Nanobody mutations and predicted binding to archaeal prefoldin subunit beta

The target is prefoldin subunit beta, from Archaea.

Target sequence: MAHMEKDTEDKLSQLQLVEQNLQSFLLQKQNLQMQLMEVESALTEIDKTENAYRIIGSLMVAARKDELKKELKSKQEMLNMRINSVEKQEDKLREKASKMQSEVLEQMKGK

Starting nanobody, numbered sequentially along the chain: EVQLVESGGGLVQAGGSLRLSCAASGFTVGNYKMYWYRQAPGKQRVVVASISIGGGLDYSNSVKGRFTISRDNAKNTVYLQMNSLKPEDTAVYYCARRDSSSIYYDDHWGQGTQVTVSS

Structure prediction before any mutation:
Amino acid sequence: MAHMEKDTEDKLSQLQLVEQNLQSFLLQKQNLQMQLMEVESALTEIDKTENAYRIIGSLMVAARKDELKKELKSKQEMLNMRINSVEKQEDKLREKASKMQSEVLEQMKGK
Amino acid sequence: EVQLVESGGGLVQAGGSLRLSCAASGFTVGNYKMYWYRQAPGKQRVVVASISIGGGLDYSNSVKGRFTISRDNAKNTVYLQMNSLKPEDTAVYYCARRDSSSIYYDDHWGQGTQVTVSS
């Protein structure tokens, strides 16, 4: 069994938590990207159809194309912002992990 | 196979401009966060700019206001417009794609393109 200082063991445990958090952000981002694809597909298809409809409960009702497009574009913008936010959080975690990895390597060389 | 090919570097006088290109193959640039790094002689590679999947831009303080990252998804290419160049901008510039699935993955990048800024 390798001998490690308490501080080094704490940093290794934190690196594991960072990895878990990055995996969680990946799943979040994948979900947002799927939603974004659906919105983009809907925006493409709405331009090809003469009529647009909205589902309200179990009913299909006529909808104004211009209003539906505006809602879809607003959703697209919101999804882009959420993806950007997740990616900023990922970058911060990777920066933190890089610093901790360097510190652990220096501590292990000193032993 | 993932490949990134940087071009557009060269020798330029201080105050001048250059536009770097990064042609990507083996993946779609719009599906990944893309980065420009630089490595000055005797120094470590550092991030200078990034463009997020959602289009968000980020810059290091040393280049903010002078450099602009962009992408063209139809050409599968990322650009770095560099204006008001300074001698301290002299470096090899690398385009990179980071995988976000693990801290243990290496980045993908190419051979780089040399930028030299003379006074």

All structures and binding effects here come from computation, not experiment.

1. Q: Would a K33Q/Y35N/S52Y mutant of the nanobody lose grip on the target? A: Yes, its predicted grip loosens. In the starting design, K33 forms a salt bridge with target D91, Y35 hydrogen-bonds to the same aspartate, and S52 hydrogen-bonds to target E87. The mutant has no reliable modelled pose, so the lost positive charge is only a possible cause. The starting design remains the baseline.

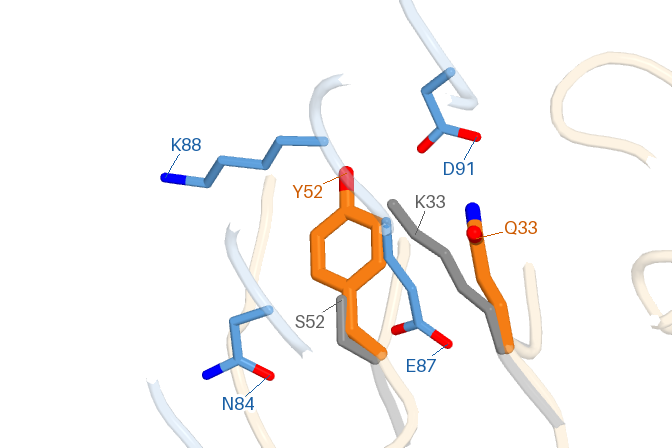
S52Y and K33Q overlaid on the earlier pose, with old side chains gray, new ones orange, and target N84, E87, K88 and D91 blue. These views use one predicted model apiece and draw its polar contacts as dashes; only those that persist from model to model count as bonds in the text.

2. Q: Does K33R/S102Y/I103P compromise recognition of the target? A: Yes, predicted recognition suffers. Binder S102 and the backbone of I103 originally hydrogen-bond to target E19. Proline lacks a backbone NH to donate, which may matter, but the new contacts are uncertain.

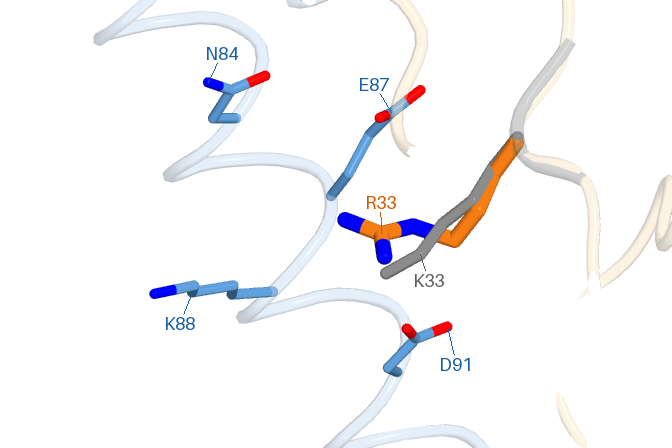
K33R overlaid on the earlier pose, near target E87 and D91.

3. Q: Is K33R/I53T a binding upgrade over the baseline? A: No, it's a predicted downgrade. Binder I53 rests against target E87 and hydrogen-bonds to it through the backbone. Threonine offers less nonpolar surface for packing, though no dependable pose supports that explanation.

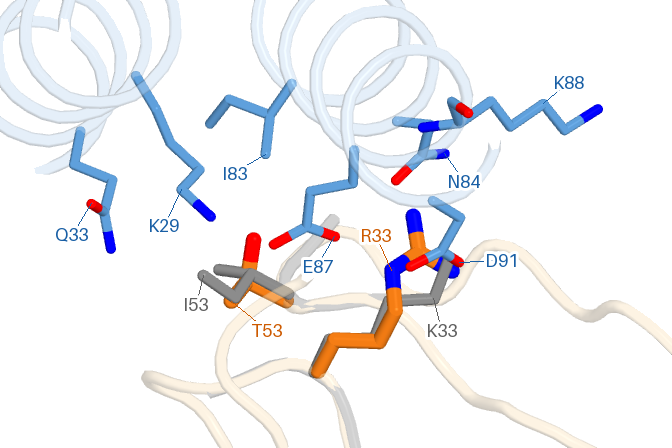
I53T and K33R on the earlier pose, with target I83, E87 and D91.

4. Q: What is the expected affinity change for Y35V/S52Y/S101G? A: An increase. Binder position 35 gives up its hydrogen bond to target D91, but the new Y52 supplies one and lies against target E87 and K88, replacing serine's contacts with N84 and E87. Binder G101 gains a backbone hydrogen bond to target Q23, where serine only grazed the target. Tyrosine's reach plausibly helps, although S52Y also appears in mutant 1 and cannot take sole credit. All three mutations enter the baseline.

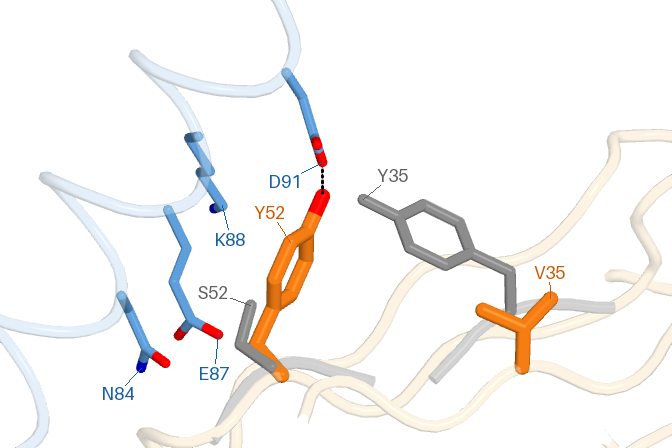
S52Y and Y35V beside target E87, K88 and D91.

5. Q: If Y52W/G55D/S102Y were made, would it lose grip? A: Yes, its grip is predicted to loosen greatly. Tryptophan removes the hydroxyl available to target D91, and aspartate adds negative charge where binder G55 meets target N84, near acidic E87. Either could hurt, but the mutant cannot be placed with confidence.

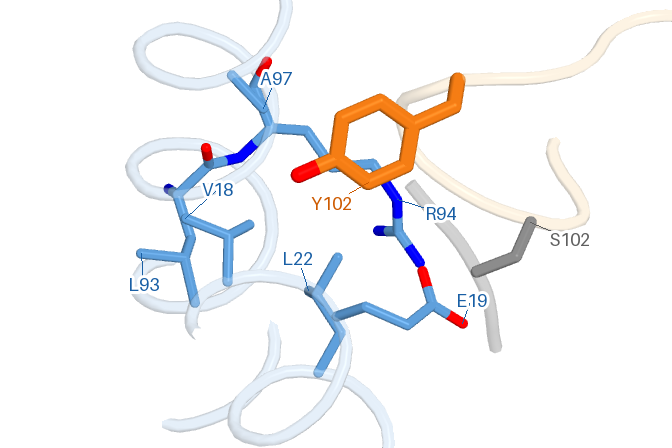
S102Y on the earlier pose, among target E19, L22 and R94.

6. Q: Does K33R/I53H/G101F compromise recognition? A: Yes, severely, in the prediction. Baseline I53 nestles among target K29, Q33, I83 and E87, while the backbone of binder G101 bonds to target Q23. Rings may fit these spots poorly, though the new arrangement is unresolved.

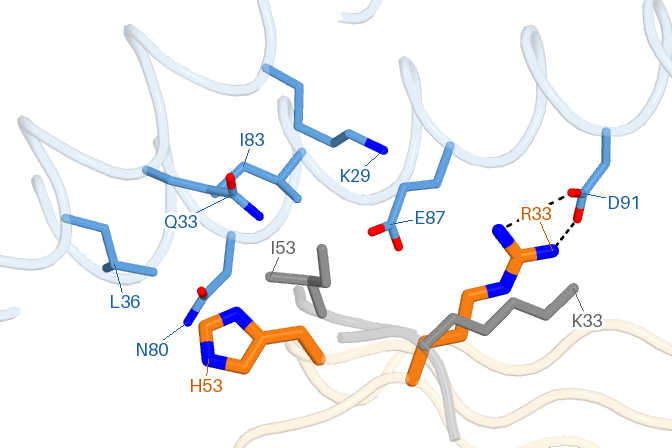
I53H and K33R with target Q33, I83, E87 and D91.

7. Q: Is G30R/K33R an upgrade for binding? A: Yes, it's a large predicted upgrade. Binder G30 has no steady partner, whereas R30 forms a salt bridge with target E40 and a hydrogen bond to N80. Binder R33 keeps lysine's bridge to target D91. The added charge pair is the likelier source of the gain, but neither mutation is tested alone. Both join the baseline.

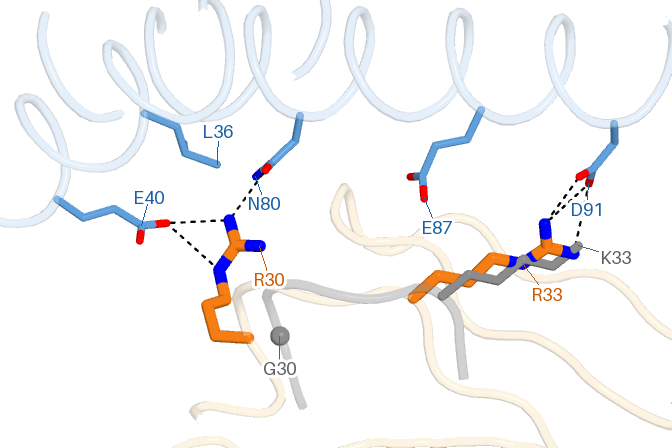
K33R and G30R with target E40, N80 and D91.

8. Q: What affinity change is expected for I53H/G55S/S102Y? A: A large decrease. Binder H53 finds new contacts with target L36 and N80, but binder positions 54 and 55 lose backbone hydrogen bonds to target N84, and position 102 loses its bond to target R94. Binder R33 also comes close to the like-charged target K29. These costs seem to outweigh the new packing.

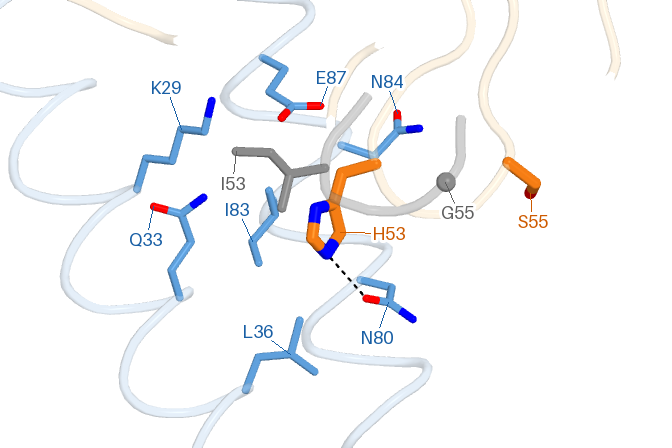
I53H and G55S near target L36, N80, I83 and N84.

9. Q: Would G54L/S100D lose grip on the target? A: Yes, its computed grip loosens sharply. In the baseline, the G54 backbone bonds to target N84, and S100 bonds to target K29. Aspartate might seem suited to that lysine, while leucine could crowd the binder's glycine-rich turn. Without a trustworthy pose, the cause stays open.

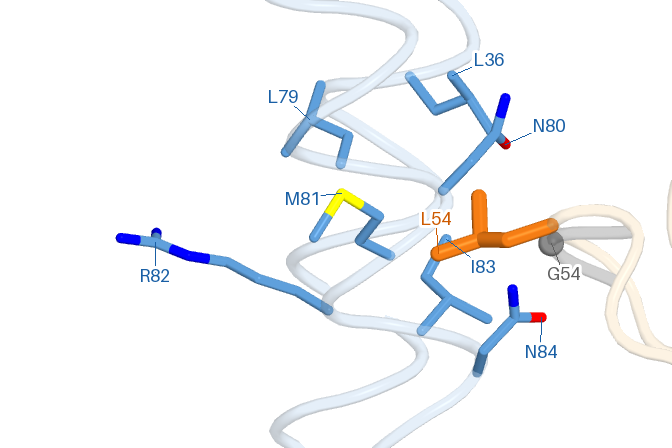
G54L on the earlier pose, beside target N80, I83 and N84.

10. Q: Does S102G/I103L/Y104T compromise recognition? A: No, predicted recognition improves. Binder L103 trades isoleucine's backbone bond to target E19 for packing against L15, V18 and E19, while still touching A97. Binder G102 keeps the backbone bond to target R94, and binder G101 adds another. Binder T104 loses tyrosine's hydrogen bond to target Q101, but better hydrophobic packing plausibly compensates. The baseline takes all three mutations.

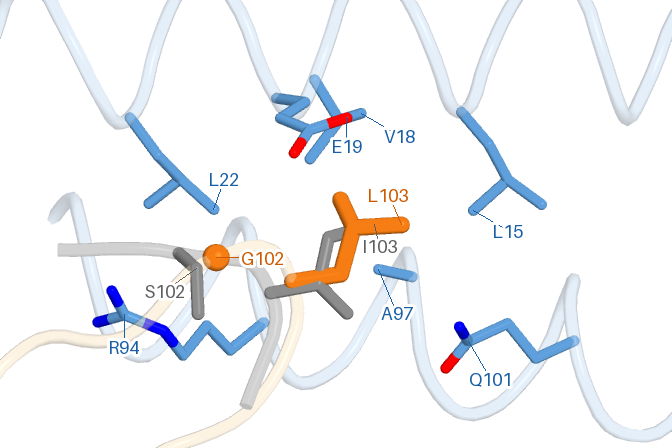
I103L and S102G with target L15, V18, E19, R94 and A97.

11. Q: Is G56I/G101S/G102Y an upgrade over the baseline? A: No, it's a modelled downgrade. Binder I56 packs against target N84 and K88, and binder Y102 against target E19, but the replaced glycines' backbone bonds to N84 and R94 disappear. Binder L103 also leaves target L15 and V18, suggesting that added bulk unseats the loop.

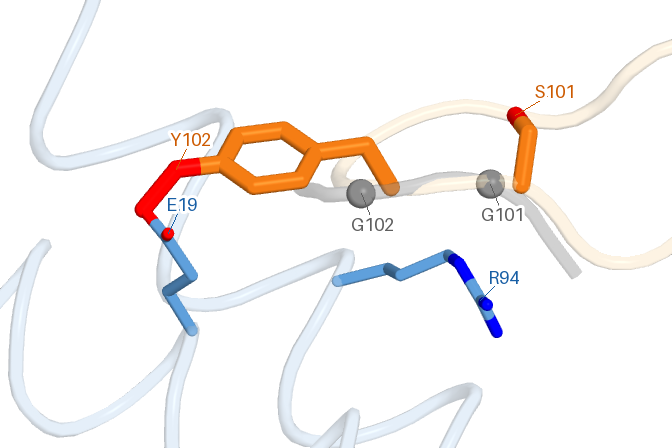
G102Y and G101S with target E19 and R94.

12. Q: What is the expected affinity change for N31L/G56A/L57T? A: A decrease. Binder L31 and A56 keep their backbone bonds to target Q33 and N84, adding packing against M37 and N84 respectively. Binder position 57 has no lasting contact before or after. The contacts do not explain this loss.

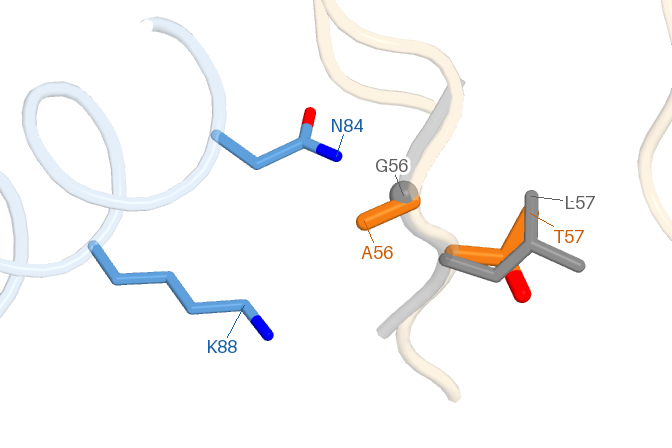
G56A and L57T with target N84 and K88.

13. Q: If R33K/Y105K were made, would its grip slip? A: Yes, a looser grip is predicted. Binder K33 preserves the salt bridge to target D91. Binder K105, however, loses tyrosine's hydrogen bond to D91 and its packing against target R94. A positive side chain probably suits that arginine less well than an aromatic ring does.

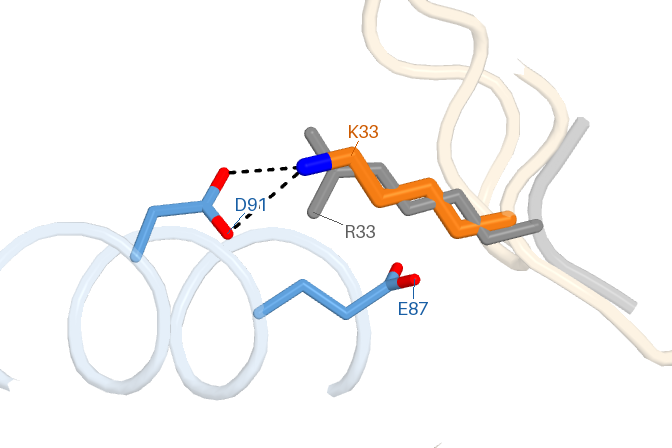
R33K beside target E87 and D91.

14. Q: Does R30K/I53K/L103Y compromise recognition? A: Yes, modelled recognition is badly compromised. The mutations alter the arginine paired with target E40 and the aliphatic residues lying against target I83 and V18. Added charge and bulk may spoil that packing, but no reliable pose emerges.

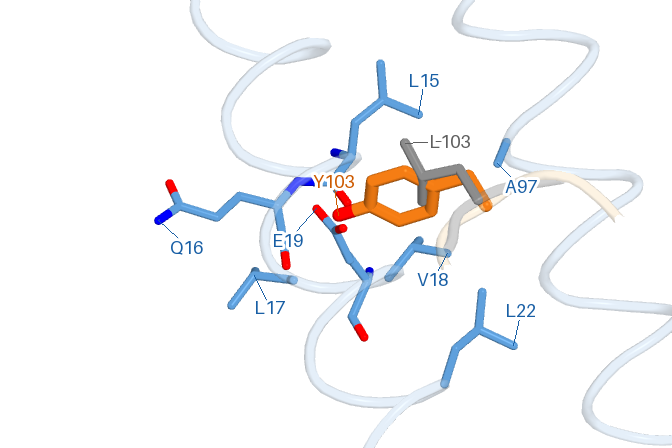
L103Y on the earlier pose, among target L15, V18, E19 and A97.

15. Q: Is I53R/T104Q a binding upgrade? A: No, it's a computed downgrade. Binder R53 gains a salt bridge to target E87, but loses packing against target Q33 and sits near positive K29, which may cancel the benefit. Binder position 104 only brushes target R94 and Q101 either way.

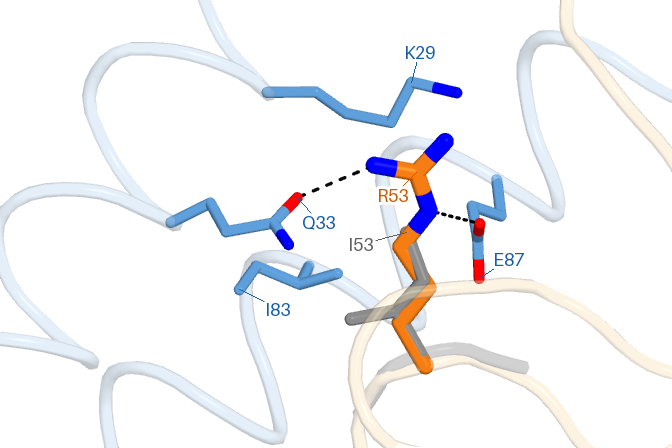
I53R among target K29, Q33, I83 and E87.

16. Q: What affinity change is expected for R30Y/I53F/G56A? A: A large decrease. Binder Y30 loses arginine's links to target E40 and N80. Binder F53 gains target L36 but lets go of E87, and binder A56 exchanges a backbone bond to target N84 for packing. The lost polar contacts probably contribute together.

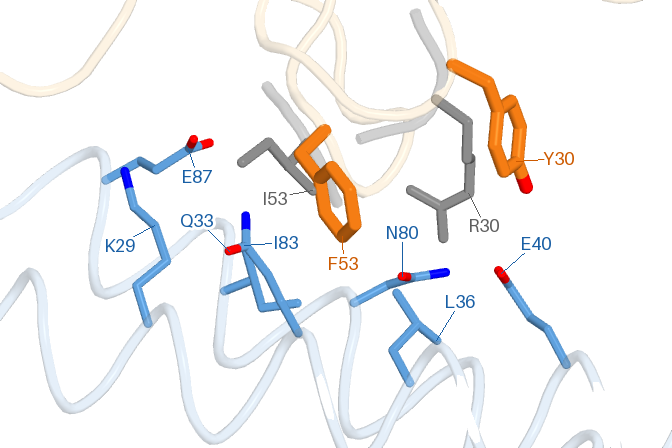
I53F and R30Y with target L36, E40, N80 and E87.

17. Q: Would I53N/G55T/L103V lose grip? A: Yes, its predicted grip is far looser. Asparagine is more polar than the isoleucine against target I83, threonine restricts the turn beside target N84, and valine has less reach toward target L15. These are only possible causes, since the mutant's placement is uncertain.

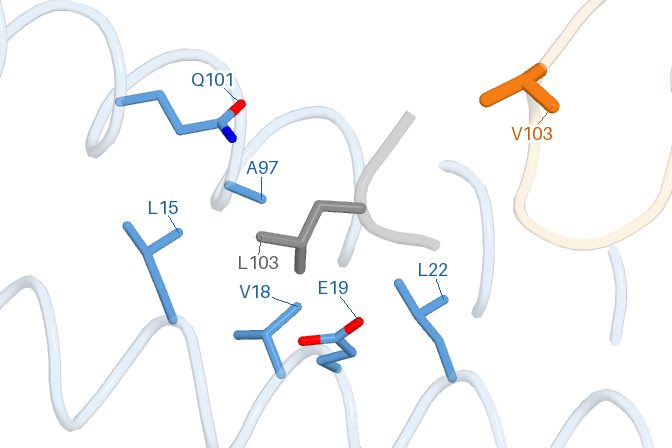
L103V on the earlier pose, near target L15, V18 and A97.

18. Q: Does N31I/L103I/Y105E compromise recognition? A: Yes, predicted recognition falls steeply. Binder I31 retains the backbone bond to target Q33. Binder I103 regains a backbone bond to target E19 but loses L15. Binder E105 still touches target R94, yet loses the hydrogen bond to target D91, plausibly because a carboxylate cannot replace tyrosine as a donor.

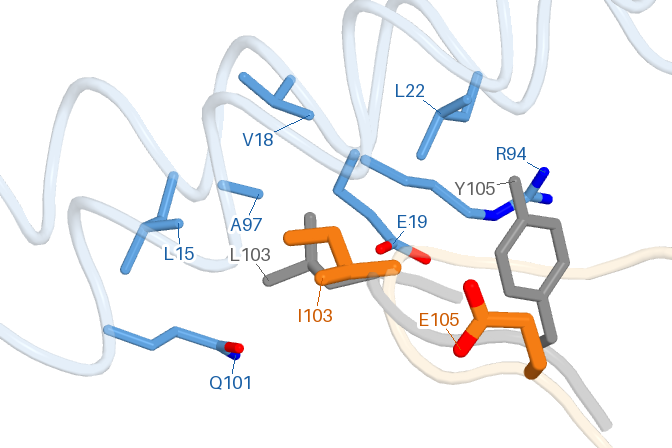
L103I and Y105E with target L15, E19, R94 and A97.

19. Q: Is R30G/R33K/L103I an upgrade over the baseline? A: No, it's a large predicted downgrade. Binder G30 forfeits the contacts with target E40 and N80, and binder I103 loses target V18 and A97. Binder K33 still bridges to target D91, so the other two reversions look more responsible.

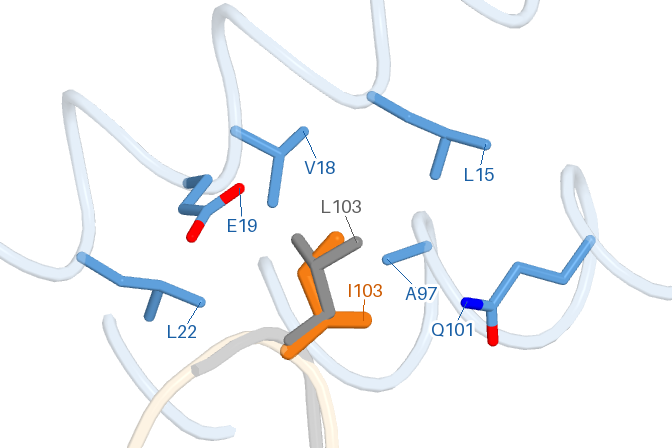
L103I with target L15, V18, E19 and A97.

The best design overall is mutant 10, predicted to bind far better than the start, with a confidently modelled interface. It carries G30R, K33R, Y35V, S52Y, S101G, S102G, I103L and Y104T.

Final sequence: EVQLVESGGGLVQAGGSLRLSCAASGFTVRNYRMVWYRQAPGKQRVVVASIYIGGGLDYSNSVKGRFTISRDNAKNTVYLQMNSLKPEDTAVYYCARRDSGGLTYDDHWGQGTQVTVSS

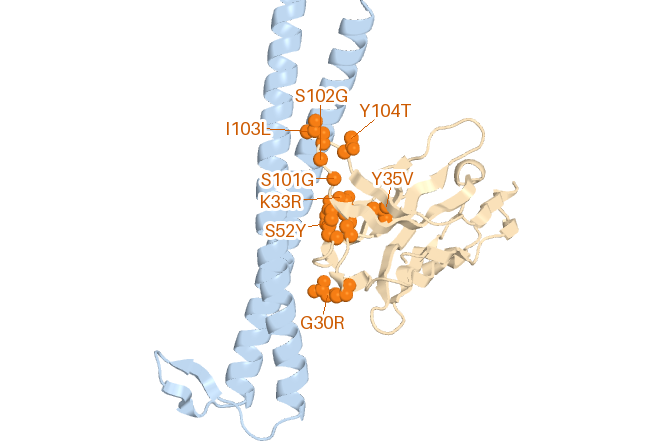
The whole final complex, with the target pale blue, the binder pale orange, and side chains that differ from the start as orange spheres.

What does this target want from a binder? Because the mutations come in groups, preferences at single positions are inferences. In the binder's CDR1, the predictions favor arginines at 30 and 33 to pair with target E40 and D91. In CDR2, they favor tyrosine at 52 to reach target D91, isoleucine at 53 against target Q33, I83 and E87, and glycines at 54 to 56, whose backbones bond to target N84. In CDR3, they favor glycines at 101 and 102 beside target R94, leucine at 103 for the hydrophobic patch of target L15, V18 and A97, and tyrosine at 105 to span target D91 and R94.

The predictions disfavor mutants that give up binder R30 or Y105, put polar, charged or aromatic residues at 53, enlarge the glycines at 54 to 56, or place tyrosine at 102. New side-chain contacts alone do not ensure better predicted binding, especially when they displace backbone hydrogen bonds to target N84 or R94.